# Side-chain replacements in a minibinder against phosphoribosyl-AMP cyclohydrolase

The surface covered by the binder comprised an aromatic-rich helical stretch, the N-terminal strand and several lysine-bearing segments of phosphoribosyl-AMP cyclohydrolase from Candidatus Vidania fulgoroideae. The 83-residue binder met it with a short strand and two helices. All structures and binding effects described here came from computation rather than measurement.

Target sequence: MILRKFFWKKKIIPCIIKNNGRVIMQAWINKYCFFKTIYYNIIHFWSRSRKKIWIKGSTSLNFQIVKSISIDCDNDTFLINVKQINNICCHFIKKSCFNEIYKKNN

Starting binder sequence: GELTKEDYKEFFEENKDLFDKLDKLAETLDKLRRKLKKYKKENGDGNSEEYRKVRRKYKKKRKKMDKAYDEVDKRWDKYEDKQ

Each candidate was built from, and compared with, the best design so far, termed the reference. All replacements were in the binder and came in pairs, so neither partner's effect was isolated.

## 1. Positions 62 and 80

The model suggested that arginine 62 to phenylalanine with glutamate 80 to aspartate hindered recognition of the target. In the second helix, Phe62 packed against target Lys51, removing a like-charge pairing, and Asp80 added a salt bridge to target Lys5. These apparently favorable contacts did not explain the result. The starting design remained the reference.

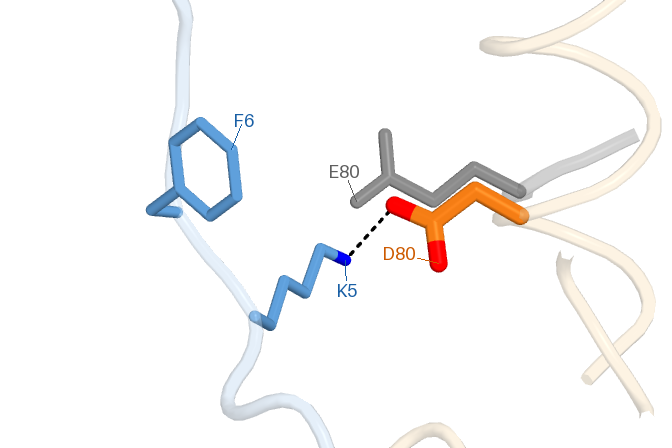
Glutamate 80 to aspartate near target Lys5 and Phe6, with the old side chain gray, the new one orange and target residues blue. The close-ups each come from a single predicted structure, whose polar contacts are dashed; the text counts only contacts that most of the models share.

## 2. Positions 2 and 12

Introducing glutamate 2 to tyrosine and phenylalanine 12 to tyrosine increased the predicted affinity. On the strand, Tyr2 lay against target Ile2, as glutamate had, but offered a broader nonpolar face. In the first helix, Tyr12 retained contact with target Phe35, Lys36, Tyr39 and Tyr40 and added a hydrogen bond to Lys36. Either gain could have helped, and both replacements were carried forward.

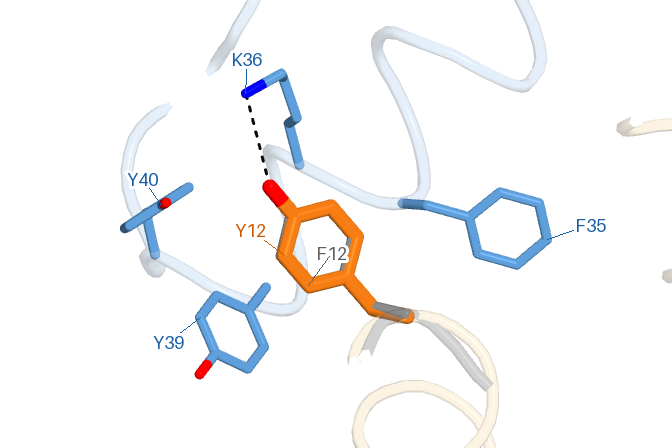
Phenylalanine 12 to tyrosine among target Phe35, Lys36, Tyr39 and Tyr40.

## 3. Positions 3 and 72

With leucine 3 to glycine and valine 72 to threonine, modelled binding was looser. Leu3 had formed a backbone hydrogen bond with target Leu3 and rested against target Lys5; glycine did neither. Thr72, in the second helix, still met target Phe35 but was more polar. A more flexible strand or a poorer hydrophobic match may have contributed. The reference was retained.

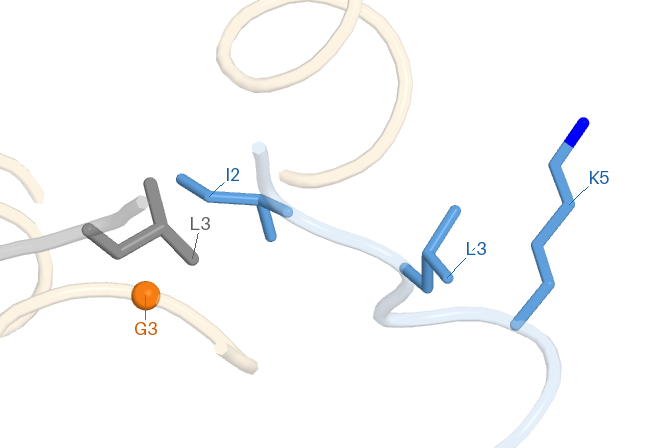
Leucine 3 to glycine beside target Ile2, Leu3 and Lys5.

## 4. Positions 3 and 72

For the variant combining leucine 3 to tyrosine and valine 72 to alanine, computed affinity declined sharply. Tyr3 preserved the strand pairing and added a hydrogen bond to target Lys5, although binder Glu80 lost contact with that lysine. Ala72 no longer reached target Phe35. Lost hydrophobic coverage was a plausible cause, but a cost from the bulkier Tyr3 could not be excluded. Neither replacement was kept.

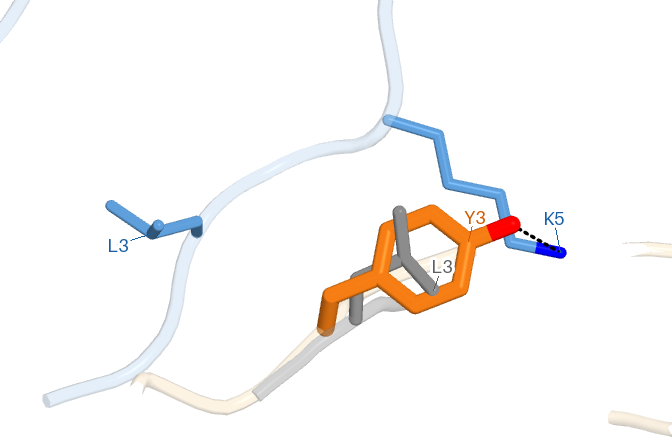
Leucine 3 to tyrosine beside target Leu3 and Lys5.

## 5. Positions 69 and 80

Tyrosine 69 to leucine with glutamate 80 to alanine amounted to a predicted improvement. Tyr69, in the second helix, had hydrogen-bonded to the backbone of target Lys11 and Lys31. Leucine gave up those bonds but stayed against target Tyr32 and reached Trp46, suggesting a better nonpolar fit. Ala80 kept a backbone hydrogen bond to target Lys5, and binder Asp66 gained a salt bridge with target Lys51, while binder Tyr12 lost its bond to target Lys36. This candidate became the reference.

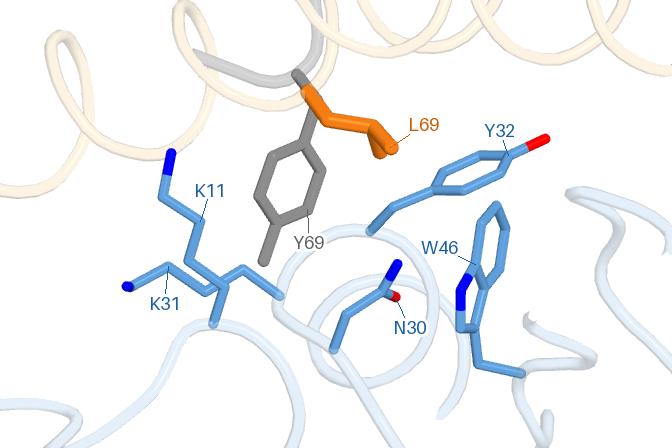
Tyrosine 69 to leucine among target Lys11, Asn30, Lys31, Tyr32 and Trp46.

## 6. Positions 11 and 73

After phenylalanine 11 to tyrosine and aspartate 73 to glutamate, predicted affinity held. Tyr11 maintained ring contact with target Phe35, and the longer Glu73 preserved the salt bridge to target Lys31 while also lying against it. Both replacements conserved the original chemistry, and the reference stood.

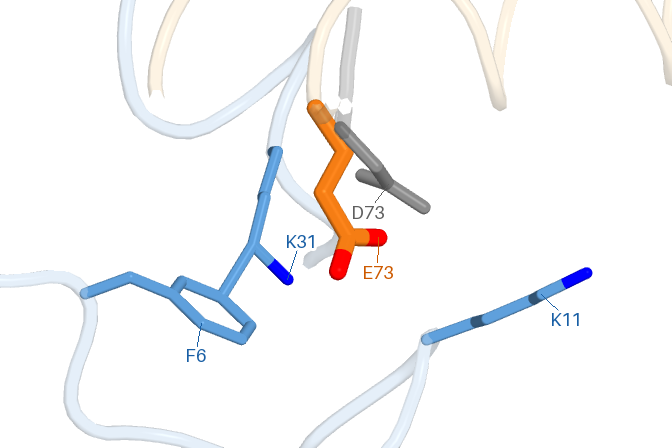
Aspartate 73 to glutamate near target Phe6, Lys11 and Lys31.

## 7. Positions 58 and 70

The model indicated that tyrosine 58 to histidine with aspartate 70 to asparagine had little effect on recognition. Tyr58 had only grazed target Ser49, and histidine made no persistent contact. Asn70 exchanged a salt bridge with target Lys11 for a hydrogen bond, suggesting that a neutral polar group could suffice there. The reference was unchanged.

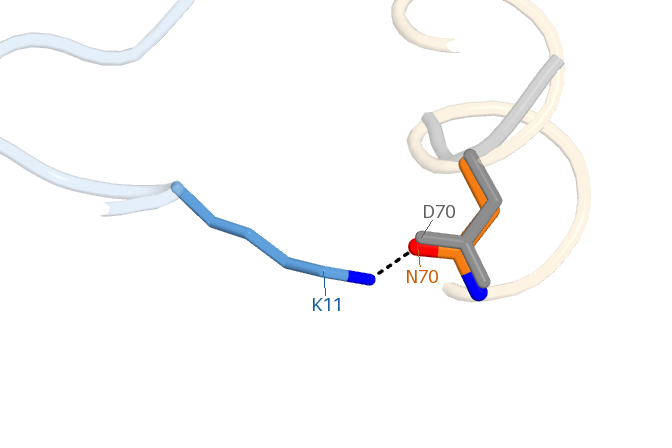
Aspartate 70 to asparagine beside target Lys11.

## 8. Positions 8 and 72

Introducing tyrosine 8 to leucine and valine 72 to leucine left the expected affinity essentially unchanged. Leu8 still covered target Phe34, Phe35 and Ile38 but lost target Leu3, and Leu72 shifted from target Phe35 to Lys31 and Tyr32. Binder Gly1 and Leu3 also lost their backbone bonds to the target, so full strand pairing appeared dispensable in this setting. The candidate was not adopted.

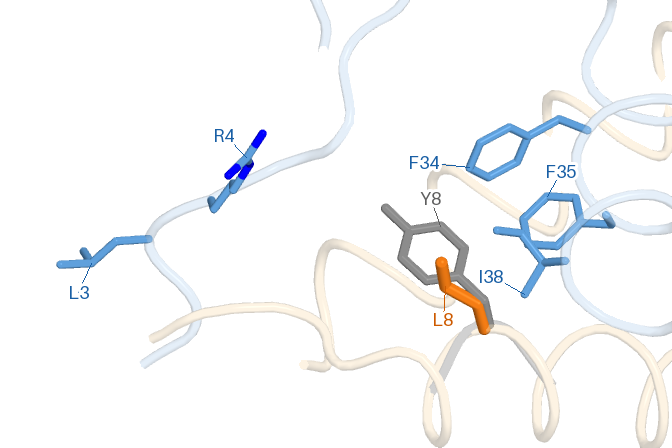
Tyrosine 8 to leucine near target Leu3, Phe34, Phe35 and Ile38.

## 9. Positions 9 and 19

With lysine 9 to methionine and phenylalanine 19 to valine, modelled binding stayed steady. In the first helix, Met9 lay against target Tyr39 as lysine had, consistent with a contact that needed no charge. The smaller Val19 largely surrendered the packing on target Tyr32 and Phe35; the contacts did not reveal why this was tolerated. The reference was retained.

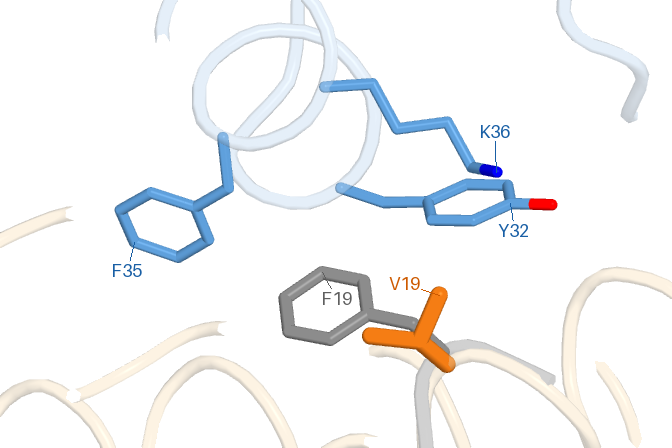
Phenylalanine 19 to valine near target Tyr32, Phe35 and Lys36.

## 10. Positions 11 and 22

For the variant carrying phenylalanine 11 to arginine and leucine 22 to glutamine, computed affinity fell steeply. These first-helix positions still touched target Phe35 and Tyr32, respectively, while binder Tyr12 lost target Tyr40. Placing charged and polar groups against the aromatic patch probably carried a desolvation cost, an inference compatible with the earlier tolerance of Tyr11. Both replacements were discarded.

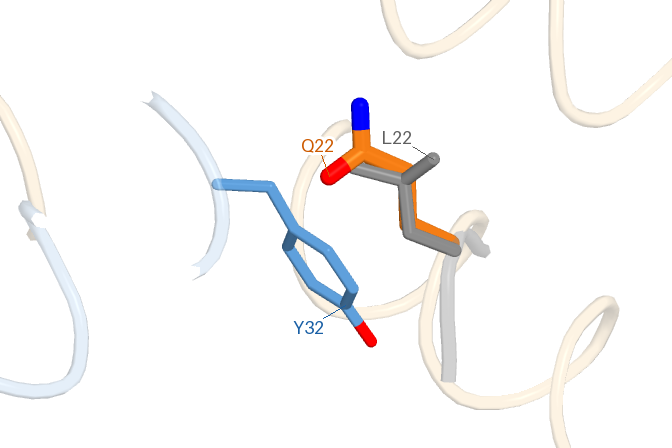
Leucine 22 to glutamine beside target Tyr32.

## 11. Positions 23 and 26

Aspartate 23 to leucine with alanine 26 to tyrosine was a large predicted setback. The binder could no longer be placed reliably, so new contacts could not be assigned. Asp23 had hydrogen-bonded to target Tyr32 and formed a salt bridge with Lys36, neither possible for a leucine side chain. Ala26 had lightly touched target Tyr32, Lys51 and Lys52, where a large ring may not have fitted. The reference stood.

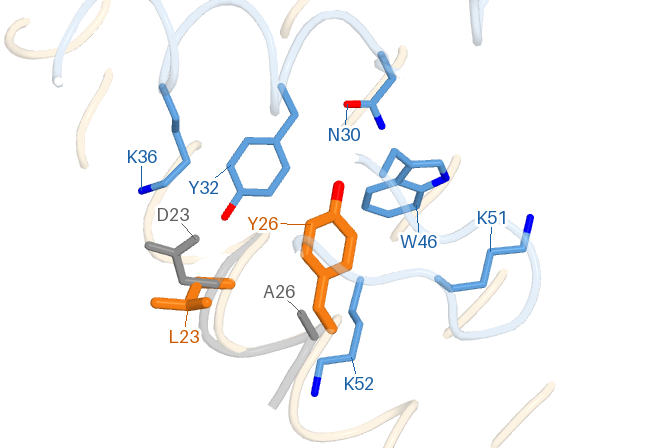
Aspartate 23 to leucine and alanine 26 to tyrosine, with target Tyr32, Lys36, Trp46, Lys51 and Lys52.

## 12. Positions 2 and 81

Following tyrosine 2 to aspartate and aspartate 81 to alanine, predicted affinity held. Asp2 kept contact with target Ile2 but not Arg4, and Ala81 lost only a marginal approach to target Lys5. An aromatic ring at position 2 therefore seemed unnecessary, hinting that Tyr12 had mattered more in candidate 2. Neither replacement was carried forward.

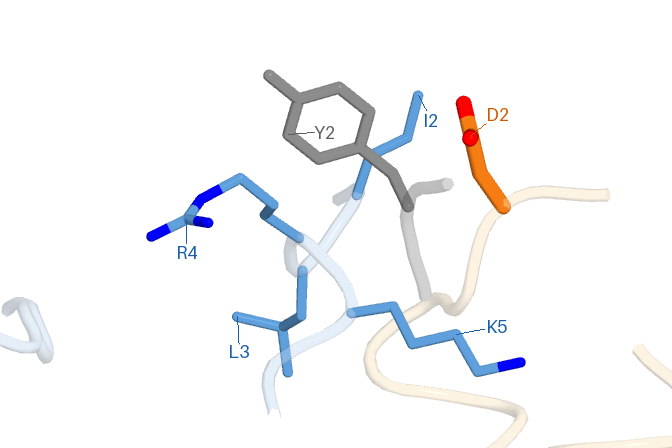
Tyrosine 2 to aspartate beside target Ile2, Leu3, Arg4 and Lys5.

## 13. Positions 9 and 80

According to the model, lysine 9 to arginine with alanine 80 to serine did not appreciably affect recognition. Arg9 stayed against target Tyr39 and added a hydrogen bond to its backbone. Ser80 retained the bond to target Lys5, as expected for an interaction made through the main chain. The reference was unchanged.

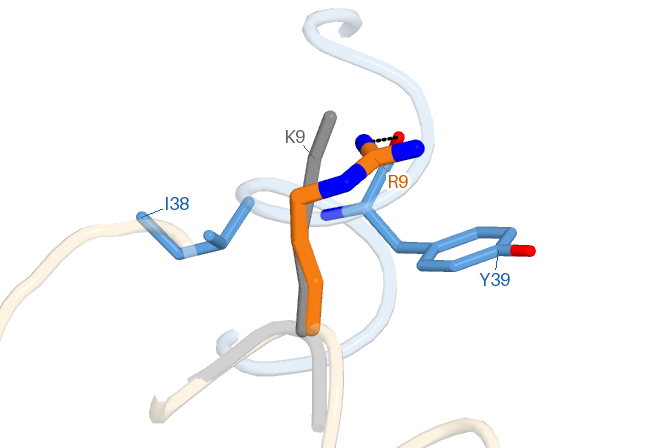
Lysine 9 to arginine near target Ile38 and Tyr39.

## 14. Positions 1 and 5

Introducing glycine 1 to tryptophan and lysine 5 to arginine left computed affinity about the same. At the binder's N-terminus, Trp1 traded a backbone hydrogen bond with target Lys5 for packing against it. Arg5 left target Met1 and bonded to the backbone of target Ile38. Gains and losses may have balanced, and the reference was retained.

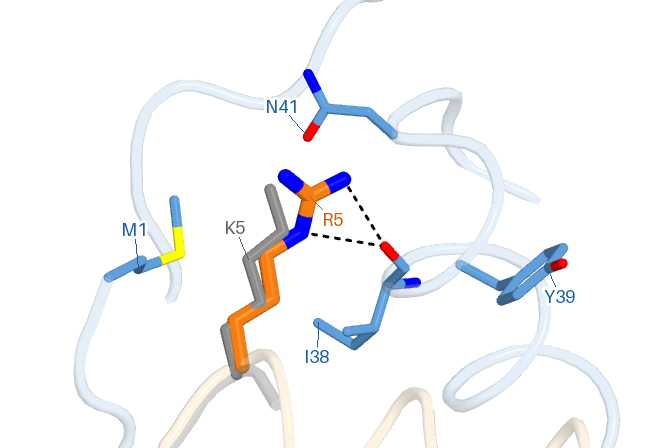
Lysine 5 to arginine near target Met1, Ile38, Tyr39 and Asn41.

## 15. Positions 13 and 69

With glutamate 13 to lysine and leucine 69 to glutamine, predicted binding was looser. Lys13 still lay against target Tyr39 but lost glutamate's hydrogen bond to it and brought positive charge toward a basic target. The polar Gln69 only brushed target Tyr32 and Trp46, where leucine had packed. Either change could have accounted for the decline, and neither was kept.

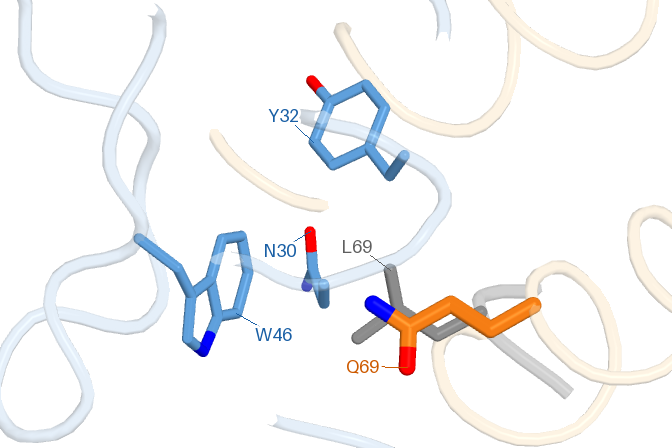
Leucine 69 to glutamine near target Asn30, Tyr32 and Trp46.

## 16. Positions 62 and 80

For the variant with arginine 62 to asparagine and alanine 80 to proline, modelled affinity held steady. Asn62 kept contact with target Lys51 and added a hydrogen bond. Pro80 lost the backbone bond to target Lys5, but binder Trp76 and Tyr79 formed such bonds instead, possibly compensating. The reference stood.

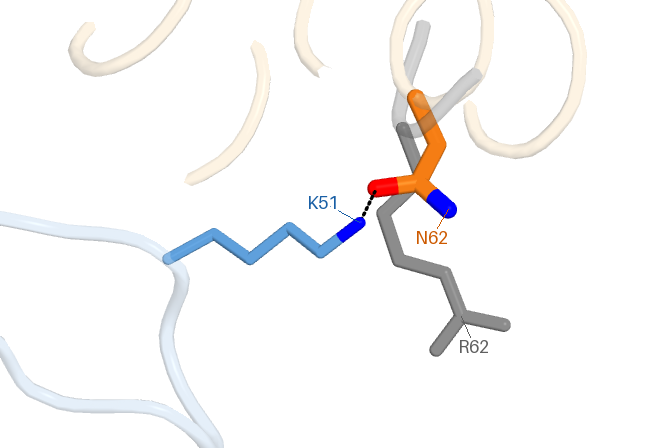
Arginine 62 to asparagine beside target Lys51.

## The final design and the target's preferences

Candidate 5 was the best design overall, combining Tyr2, Tyr12, Leu69 and Ala80. Its interface was confidently modelled, and it was predicted to bind far better than the starting design.

Final binder sequence: GYLTKEDYKEFYEENKDLFDKLDKLAETLDKLRRKLKKYKKENGDGNSEEYRKVRRKYKKKRKKMDKALDEVDKRWDKYADKQ

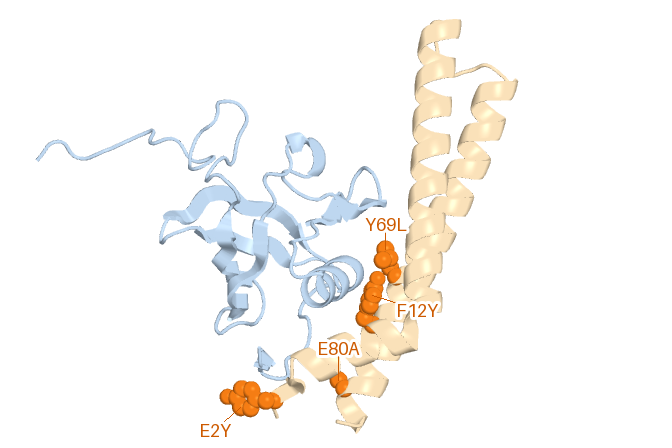
The whole final complex, with the target pale blue, the binder pale orange and side chains differing from the start as orange spheres.

Within the limits of paired replacements, the predictions favored nonpolar coverage of the target's aromatic patch. Binder Tyr8, Phe11, Tyr12 and Trp76 surrounded target Phe35, with Tyr12 also hydrogen-bonding to target Tyr40 in the final design. Leu22 covered target Tyr32, and Leu69 spanned target Tyr32 and Trp46. Position 11 accepted either aromatic residue tested, and position 72 appeared to suit valine or leucine.

Around this patch, the favored design placed binder Asp23, Asp30, Asp66, Asp70 and Asp73 against target lysines and Glu13 against target Tyr39, although position 70 tolerated asparagine and position 73 glutamate. Positions 1, 2, 5, 9, 58 and 81 appeared permissive, and extra hydrogen bonds or salt bridges did not guarantee a gain.

The predictions argued against pairs that put arginine at 11 and glutamine at 22, lysine at 13 and glutamine at 69, phenylalanine at 62 and aspartate at 80, or glycine or tyrosine at 3 with threonine or alanine, respectively, at 72. They also favored keeping an acid at 23 and a small side chain at 26, since replacing both left no reliable binding pose.